# A helical minibinder against a mercury-binding protein

The binder covered a surface made of two target helices and the loops beside them. Acidic side chains clustered at one end, while an exposed phenylalanine and several small or polar residues lay toward the other. The target was the periplasmic mercury ion-binding protein of Pseudomonadota, and the binder was a chain of 82 residues.

Target sequence: MKNLILIMSMFISFGVTAAEKTVTLDVPGMFCPTCPITVKKSLINVDGVKDVKVSLKDKTAIVTYEDEAADVEDLTFATENSGYPSTVRK

Starting binder: QIEEIIEIIENEDNKEILEQLLPIIYKKLRAAALEMKRRGVANAEEQVMEVLQKLMRKFRGNKEARREIRENFREAFRILRA

Backbone model:
Amino acid sequence: MKNLILIMSMFISFGVTAAEKTVTLDVPGMFCPTCPITVKKSLINVDGVKDVKVSLKDKTAIVTYEDEAADVEDLTFATENSGYPSTVRK
Amino acid sequence: QIEEIIEIIENEDNKEILEQLLPIIYKKLRAAALEMKRRGVANAEEQVMEVLQKLMRKFRGNKEARREIRENFREAFRILRA
Repeated sequence: MKNLILIMSMFISFGVTAAEKTVTLDVPGMFCPTCPITVKKSLINVDGVKDVKVSLKDKTAIVTYEDEAADVEDLTFATENSGYPSTVRK
Repeated sequence: QIEEIIEIIENEDNKEILEQLLPIIYKKLRAAALEMKRRGVANAEEQVMEVLQKLMRKFRGNKEARREIRENFREAFRILRA
């Protein structure tokens, strides 16, 4: 019985809220109407990414991600390997 | 060869041990990339990306290790694209 309580307490202690961050990536190579589809797919497949909003007009991707699961460099690596190098907007 | 790398990643729960295995994983990854290039495997890049994501899940919060992993996976992509 006491061992079960300790196990439950450990699980409760690990129930930490995920910190989400939002960054804007500049993706200047998006020249075509279907380019945003490729960019979005590359970013949403990154572990920790929650939402991706891509704008062809602005040539940007706005990415919401779990800070503990992903780094900004994971995002730019993904777009680079999809053929659309990006940089973090500061 | 990709399956062997995935098995190593999925079967090692100790982060310190897995980090010590990274040089072996990179060597196996380069060999797998060369073989997939030779065979003309159509989804080779997708397979390498899958391995990357599985490995990165093991190193959440470790920015230095994740940077090293990205650089070594960049080499694998270079091989496939050569």

All structures and outcomes here came from computational prediction, not from experiment. Each variant was built on, and compared with, the best design so far, called the template.

## The target's loops and the adjoining helices

Changing binder glutamine 53 to glycine left predicted binding about the same. In helix 3, the glutamine had hydrogen-bonded to the backbone of target Asp47. Glycine made no steady contact, while binder Arg60 gained a salt bridge to target Glu66. The glutamine's bond was apparently either worth little or compensated, and the template was unchanged.

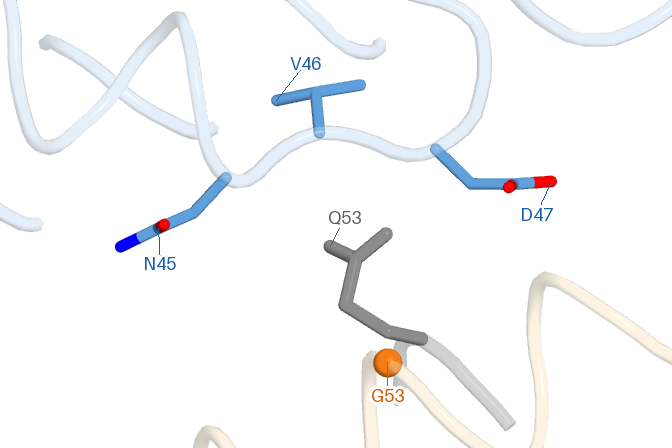
Binder glutamine 53 to glycine near target Asn45, Val46 and Asp47, with the old side chain gray, the new one orange and target residues blue. Each close-up shows one of several predicted models, with close polar atoms joined by dashes; some don't hold up in repeat predictions, and the text doesn't count them.

The next variant combined binder leucine 52 to valine with arginine 57 to leucine, and the computed verdict was detrimental. These helix 3 residues had rested against target Phe77 and Asp47, respectively, but the variant could not be docked reliably. Shorter reach at 52 or lost charge at 57 might have been responsible; the pair did not separate the two.

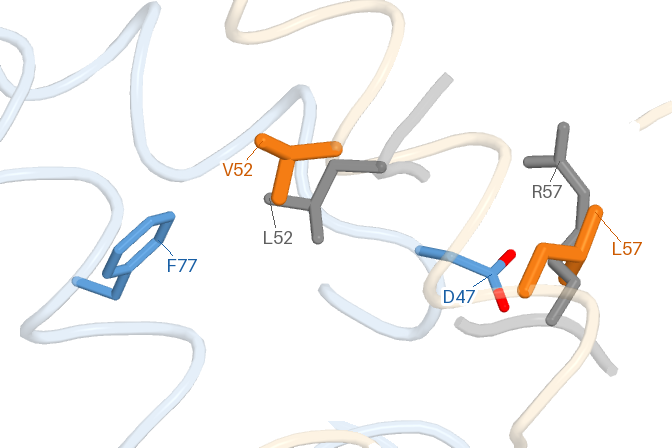
Binder leucine 52 to valine and arginine 57 to leucine, with target Asp47 and Phe77.

The binder arginine 66 to isoleucine variant was predicted to bind far worse. From helix 4, the arginine had formed salt bridges with target Asp71 and Asp74 and a hydrogen bond to the backbone of target Ala69. Isoleucine can supply neither interaction, which may explain why no trustworthy complex emerged.

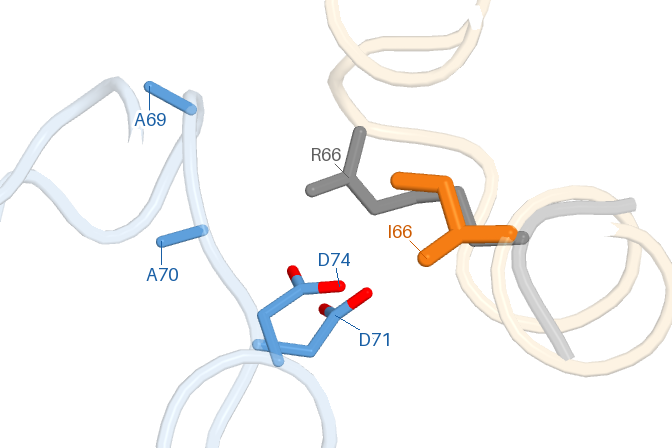
Binder arginine 66 to isoleucine, overlaid on the earlier design's pose, with target Ala69, Asp71 and Asp74.

Substituting binder glutamine 53 to tyrosine gave a much stronger binder in the model. The bond to target Asp47 gave way to one with the backbone of target Ser42, and the ring lay against target Asn45 and Val46. The bridge from binder Arg60 to target Glu66 also appeared, but it had accompanied glycine without net benefit. The gain therefore probably came from tyrosine's reach and broad surface. This variant became the template.

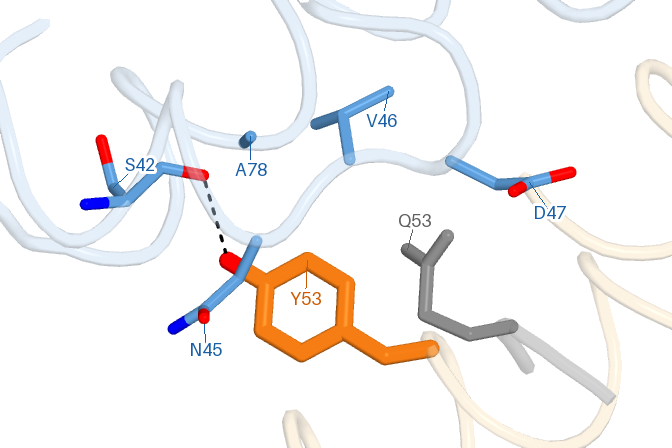
Binder glutamine 53 to tyrosine, with target Ser42, Asn45, Val46 and Asp47.

## The phenylalanine patch and the aspartates beside it

For binder phenylalanine 77 to glutamine, the prediction was strongly unfavorable. The helix 4 ring had touched both Phe77 and Asn81 of the target. Glutamine kept only a hydrogen bond to Asn81, and binder Arg81 lost its own bond to that residue. A polar contact seemed a poor exchange for aromatic packing.

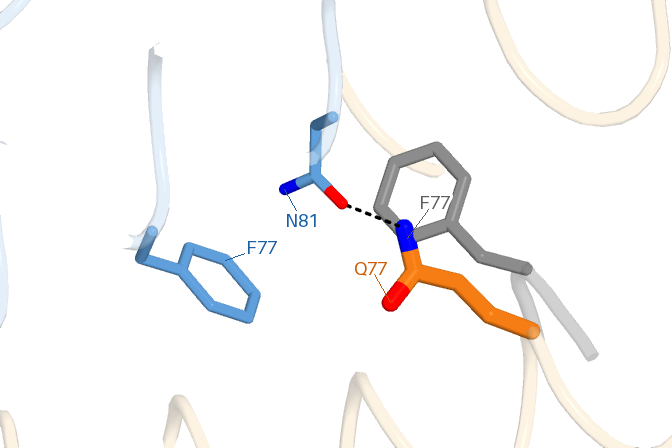
Binder phenylalanine 77 to glutamine, with target Phe77 and Asn81.

A variant carrying binder methionine 49 to serine and phenylalanine 77 to threonine was expected to bind far less well. In helix 3, Met49 had covered target Ala78, whereas serine hydrogen-bonded to target Asn81. Threonine only grazed Asn81 and missed target Phe77. Binder Tyr53 and Arg81 also lost their bonds to target Ser42 and Asn81. Reduced nonpolar coverage was a likely cause, though the blame could not be divided.

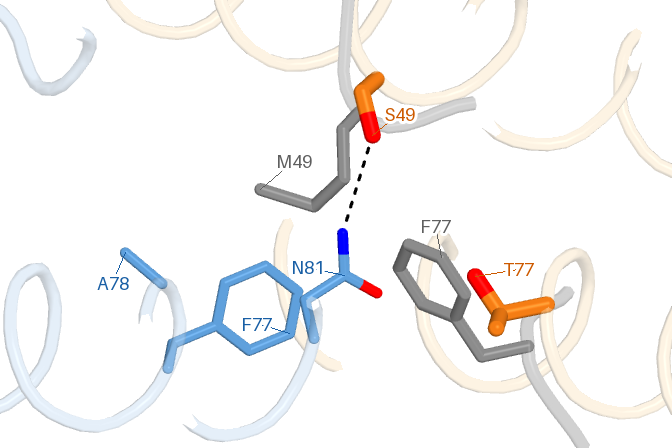
Binder methionine 49 to serine and phenylalanine 77 to threonine, with target Phe77, Ala78 and Asn81.

Exchanging binder arginine 66 to tryptophan left a much weaker predicted binder. The model found no dependable arrangement without the residue that had bridged target Asp71 and Asp74. Together with the isoleucine result, this suggested that uncharged bulk could not replace a positive charge here.

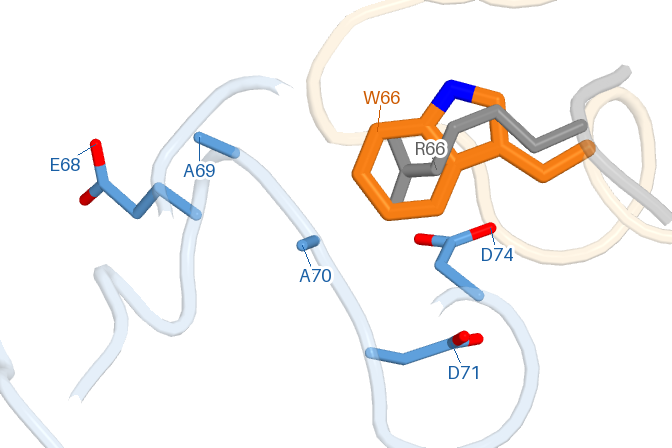
Binder arginine 66 to tryptophan, with target Ala69, Asp71 and Asp74.

Binder methionine 56 to arginine was computed to be highly detrimental. This helix 3 methionine had scarcely reached target Asp74, and arginine formed a salt bridge with it. However, binder Arg66 lost its bridges to target Asp71 and Asp74, turning to target Asp47 and Ala69, and binder Tyr53 lost its bond to target Ser42. The new arginine seemed to compete with a well-placed one.

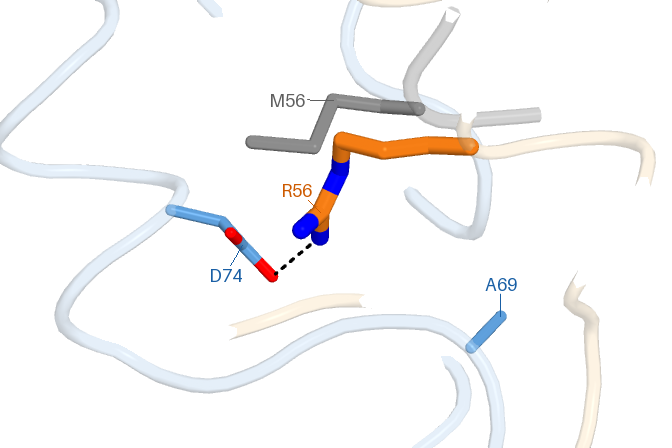
Binder methionine 56 to arginine, with target Ala69 and Asp74.

With binder phenylalanine 77 to methionine, modelled binding was far poorer. Methionine still lay against target Asn81 but no longer against target Phe77, and binder Arg81 again lost its bond to Asn81. Hydrophobicity alone appeared insufficient, pointing to the ring's flat shape.

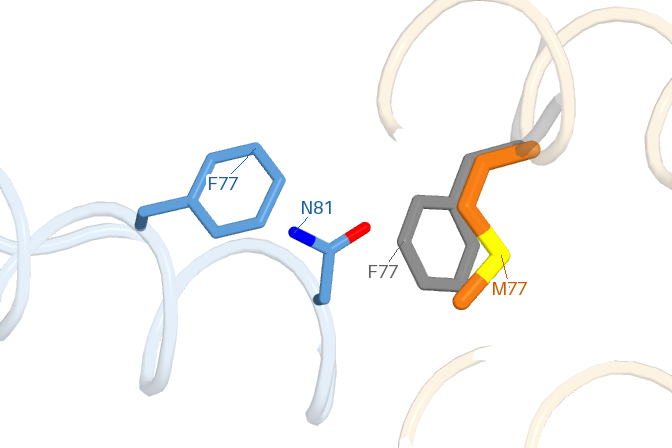
Binder phenylalanine 77 to methionine, with target Phe77 and Asn81.

## The edges and center of the contact

Replacing binder arginine 57 with asparagine sharply weakened predicted binding. Arginine had lain against target Asp47, which asparagine hardly reached. That small change in contact did not fully explain the large effect, although losing a positive charge near an acidic loop may have contributed.

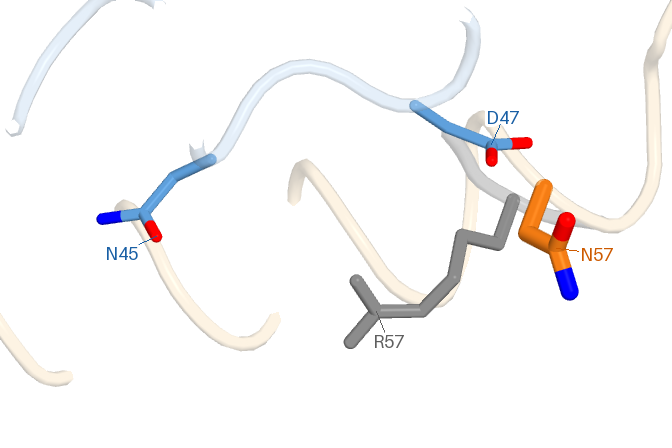
Binder arginine 57 to asparagine, with target Asn45 and Asp47.

The computed verdict on binder methionine 49 to phenylalanine was strongly negative. The side chain's contact moved from target Ala78 to Asn81, and binder Tyr53 lost its bond to target Ser42. The rigid ring perhaps could not settle where flexible methionine had, and so disturbed the tyrosine one turn away.

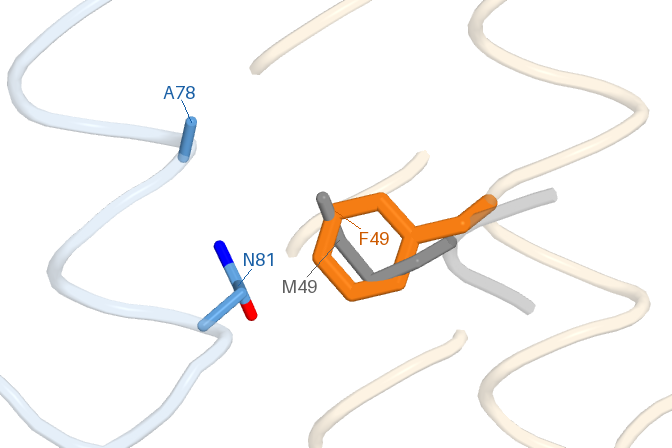
Binder methionine 49 to phenylalanine, with target Ala78 and Asn81.

The binder arginine 70 to glutamine variant was predicted to bind much more weakly. This helix 4 arginine had lain along target Glu73 and Phe77 and formed a salt bridge with target Asp74. Glutamine kept the Phe77 contact but offered Asp74 only a hydrogen bond. Binder Arg66 and Arg67 picked up contacts with the acidic cluster, yet the Tyr53 bond, the backbone bond from binder Gly61 to target Glu68, and the contact between the two Phe77 rings all disappeared. Arg70 thus seemed to hold the wider interface in register.

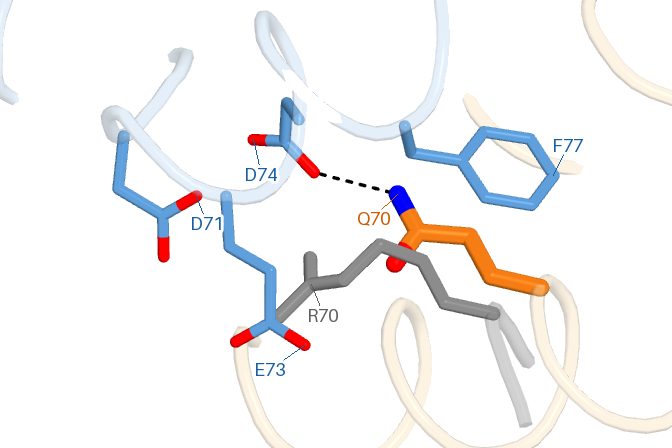
Binder arginine 70 to glutamine, with target Glu73, Asp74 and Phe77.

Introducing binder arginine 70 to tyrosine produced a far weaker binder in the prediction, with no reliable placement on the target. A ring might have suited target Phe77, but tyrosine, like glutamine, could not form the salt bridge to target Asp74.

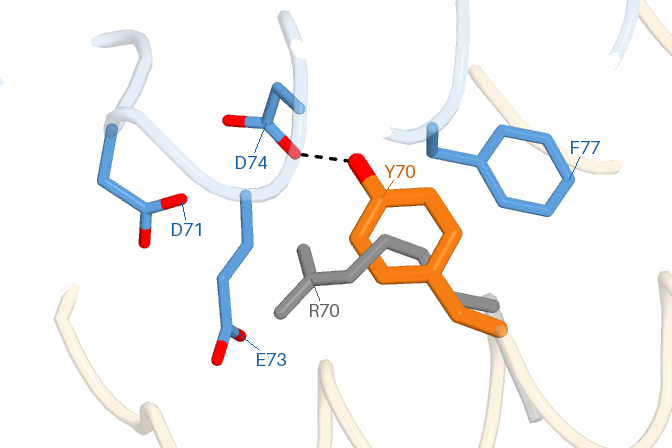
Binder arginine 70 to tyrosine, with target Glu73, Asp74 and Phe77.

## Along the target helix from Asp74 to Ser82

Binder glutamate 45 to arginine was computed to be beneficial. In helix 3, glutamate had only brushed target Asn81, whereas arginine lay against both Asn81 and Ser82, although binder Arg81 lost its bond to Asn81. Greater reach probably helped, as might the charge reversal facing an acidic surface. This variant became the template, retaining Tyr53.

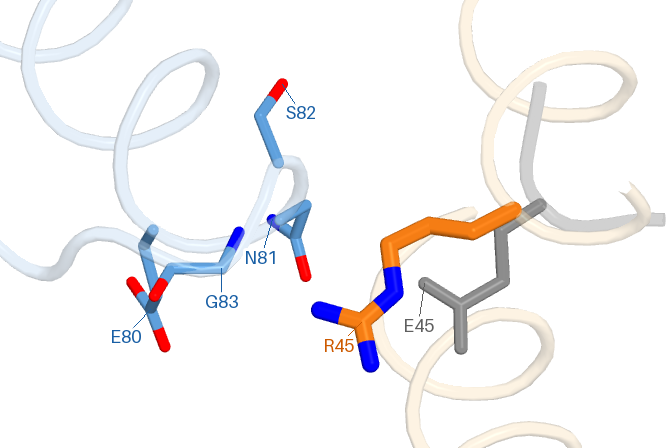
Binder glutamate 45 to arginine, with target Glu80, Asn81 and Ser82.

On this template, binder phenylalanine 77 to glutamine was again predicted to bind far worse. Glutamine touched and hydrogen-bonded to target Asn81 but left target Phe77. Binder Arg45 and Met49 lost their packing against target Asn81 and Ala78. New contacts from binder Arg60 to target Asp47 and binder Arg70 to target Glu73 evidently did not compensate.

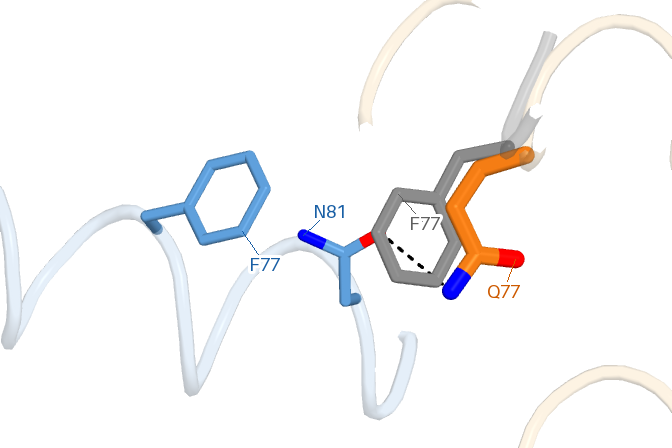
Binder phenylalanine 77 to glutamine, with target Phe77 and Asn81.

Combining binder leucine 52 to histidine with methionine 56 to histidine gave a stronger predicted binder. His52 preserved leucine's contact with target Phe77. Where methionine had barely met target Asp74, His56 hydrogen-bonded to it and to the backbone of target Ala69, and nestled against Ala70 and Asp74. Binder Met49 traded a contact with target Asn81 for one with Phe77, Arg66 gained a bond to the backbone of target Glu68, and Arg70 packed against Asp74. Unlike arginine at 56, compact histidine appeared to join the polar network without displacing Arg66. Neither substitution was tested alone, so the credit belonged to the pair, and both were kept.

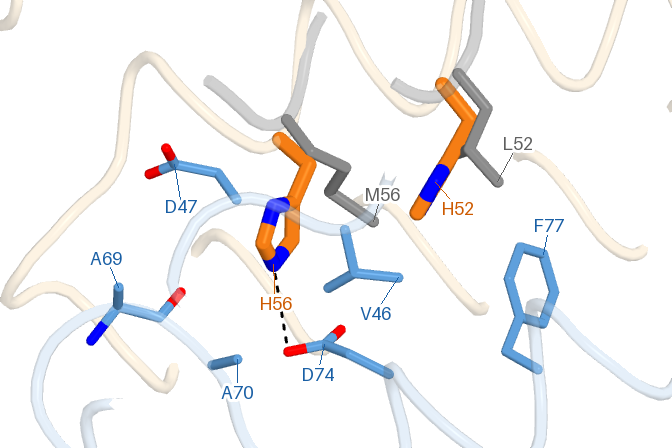
Binder leucine 52 to histidine and methionine 56 to histidine, with target Ala69, Ala70, Asp74 and Phe77.

## The whole interface

The best design carried Arg45, His52, Tyr53 and His56, all in helix 3. Its interface was modelled with confidence, and its predicted binding was far better than that of the starting design.

Final binder: QIEEIIEIIENEDNKEILEQLLPIIYKKLRAAALEMKRRGVANAREQVMEVHYKLHRKFRGNKEARREIRENFREAFRILRA

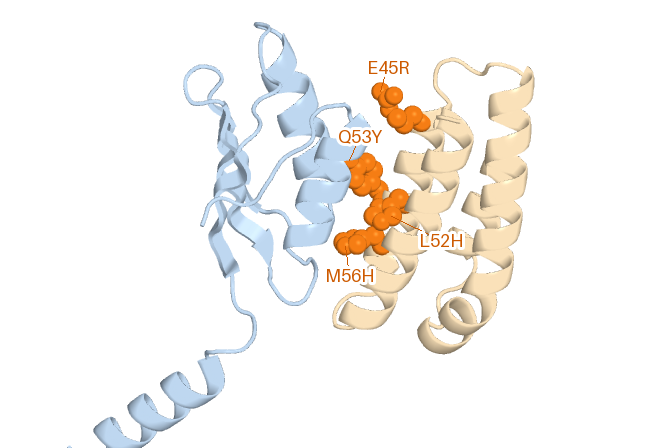
The final complex, with the target pale blue, the binder pale orange and the side chains that differ from the start as orange spheres.

The predictions favored long, positive side chains facing the target's acidic residues: binder Arg66 and Arg70 at target Asp71 and Asp74, and binder Arg57 beside target Asp47. They also favored an aromatic ring at binder 77 against target Phe77, flexible methionine at 49 over target Ala78, and tyrosine at 53 reaching target Ser42, Asn45 and Val46. Arginine at 45 suited the edge near target Asn81, and the histidines at 52 and 56 together suited the center.

The predictions disfavored neutralizing the arginines at 57, 66 or 70, removing the ring at 77, placing a rigid ring at 49, or adding a competing arginine at 56. A new hydrogen bond or salt bridge offered no predicted advantage when it came at the expense of these anchoring contacts.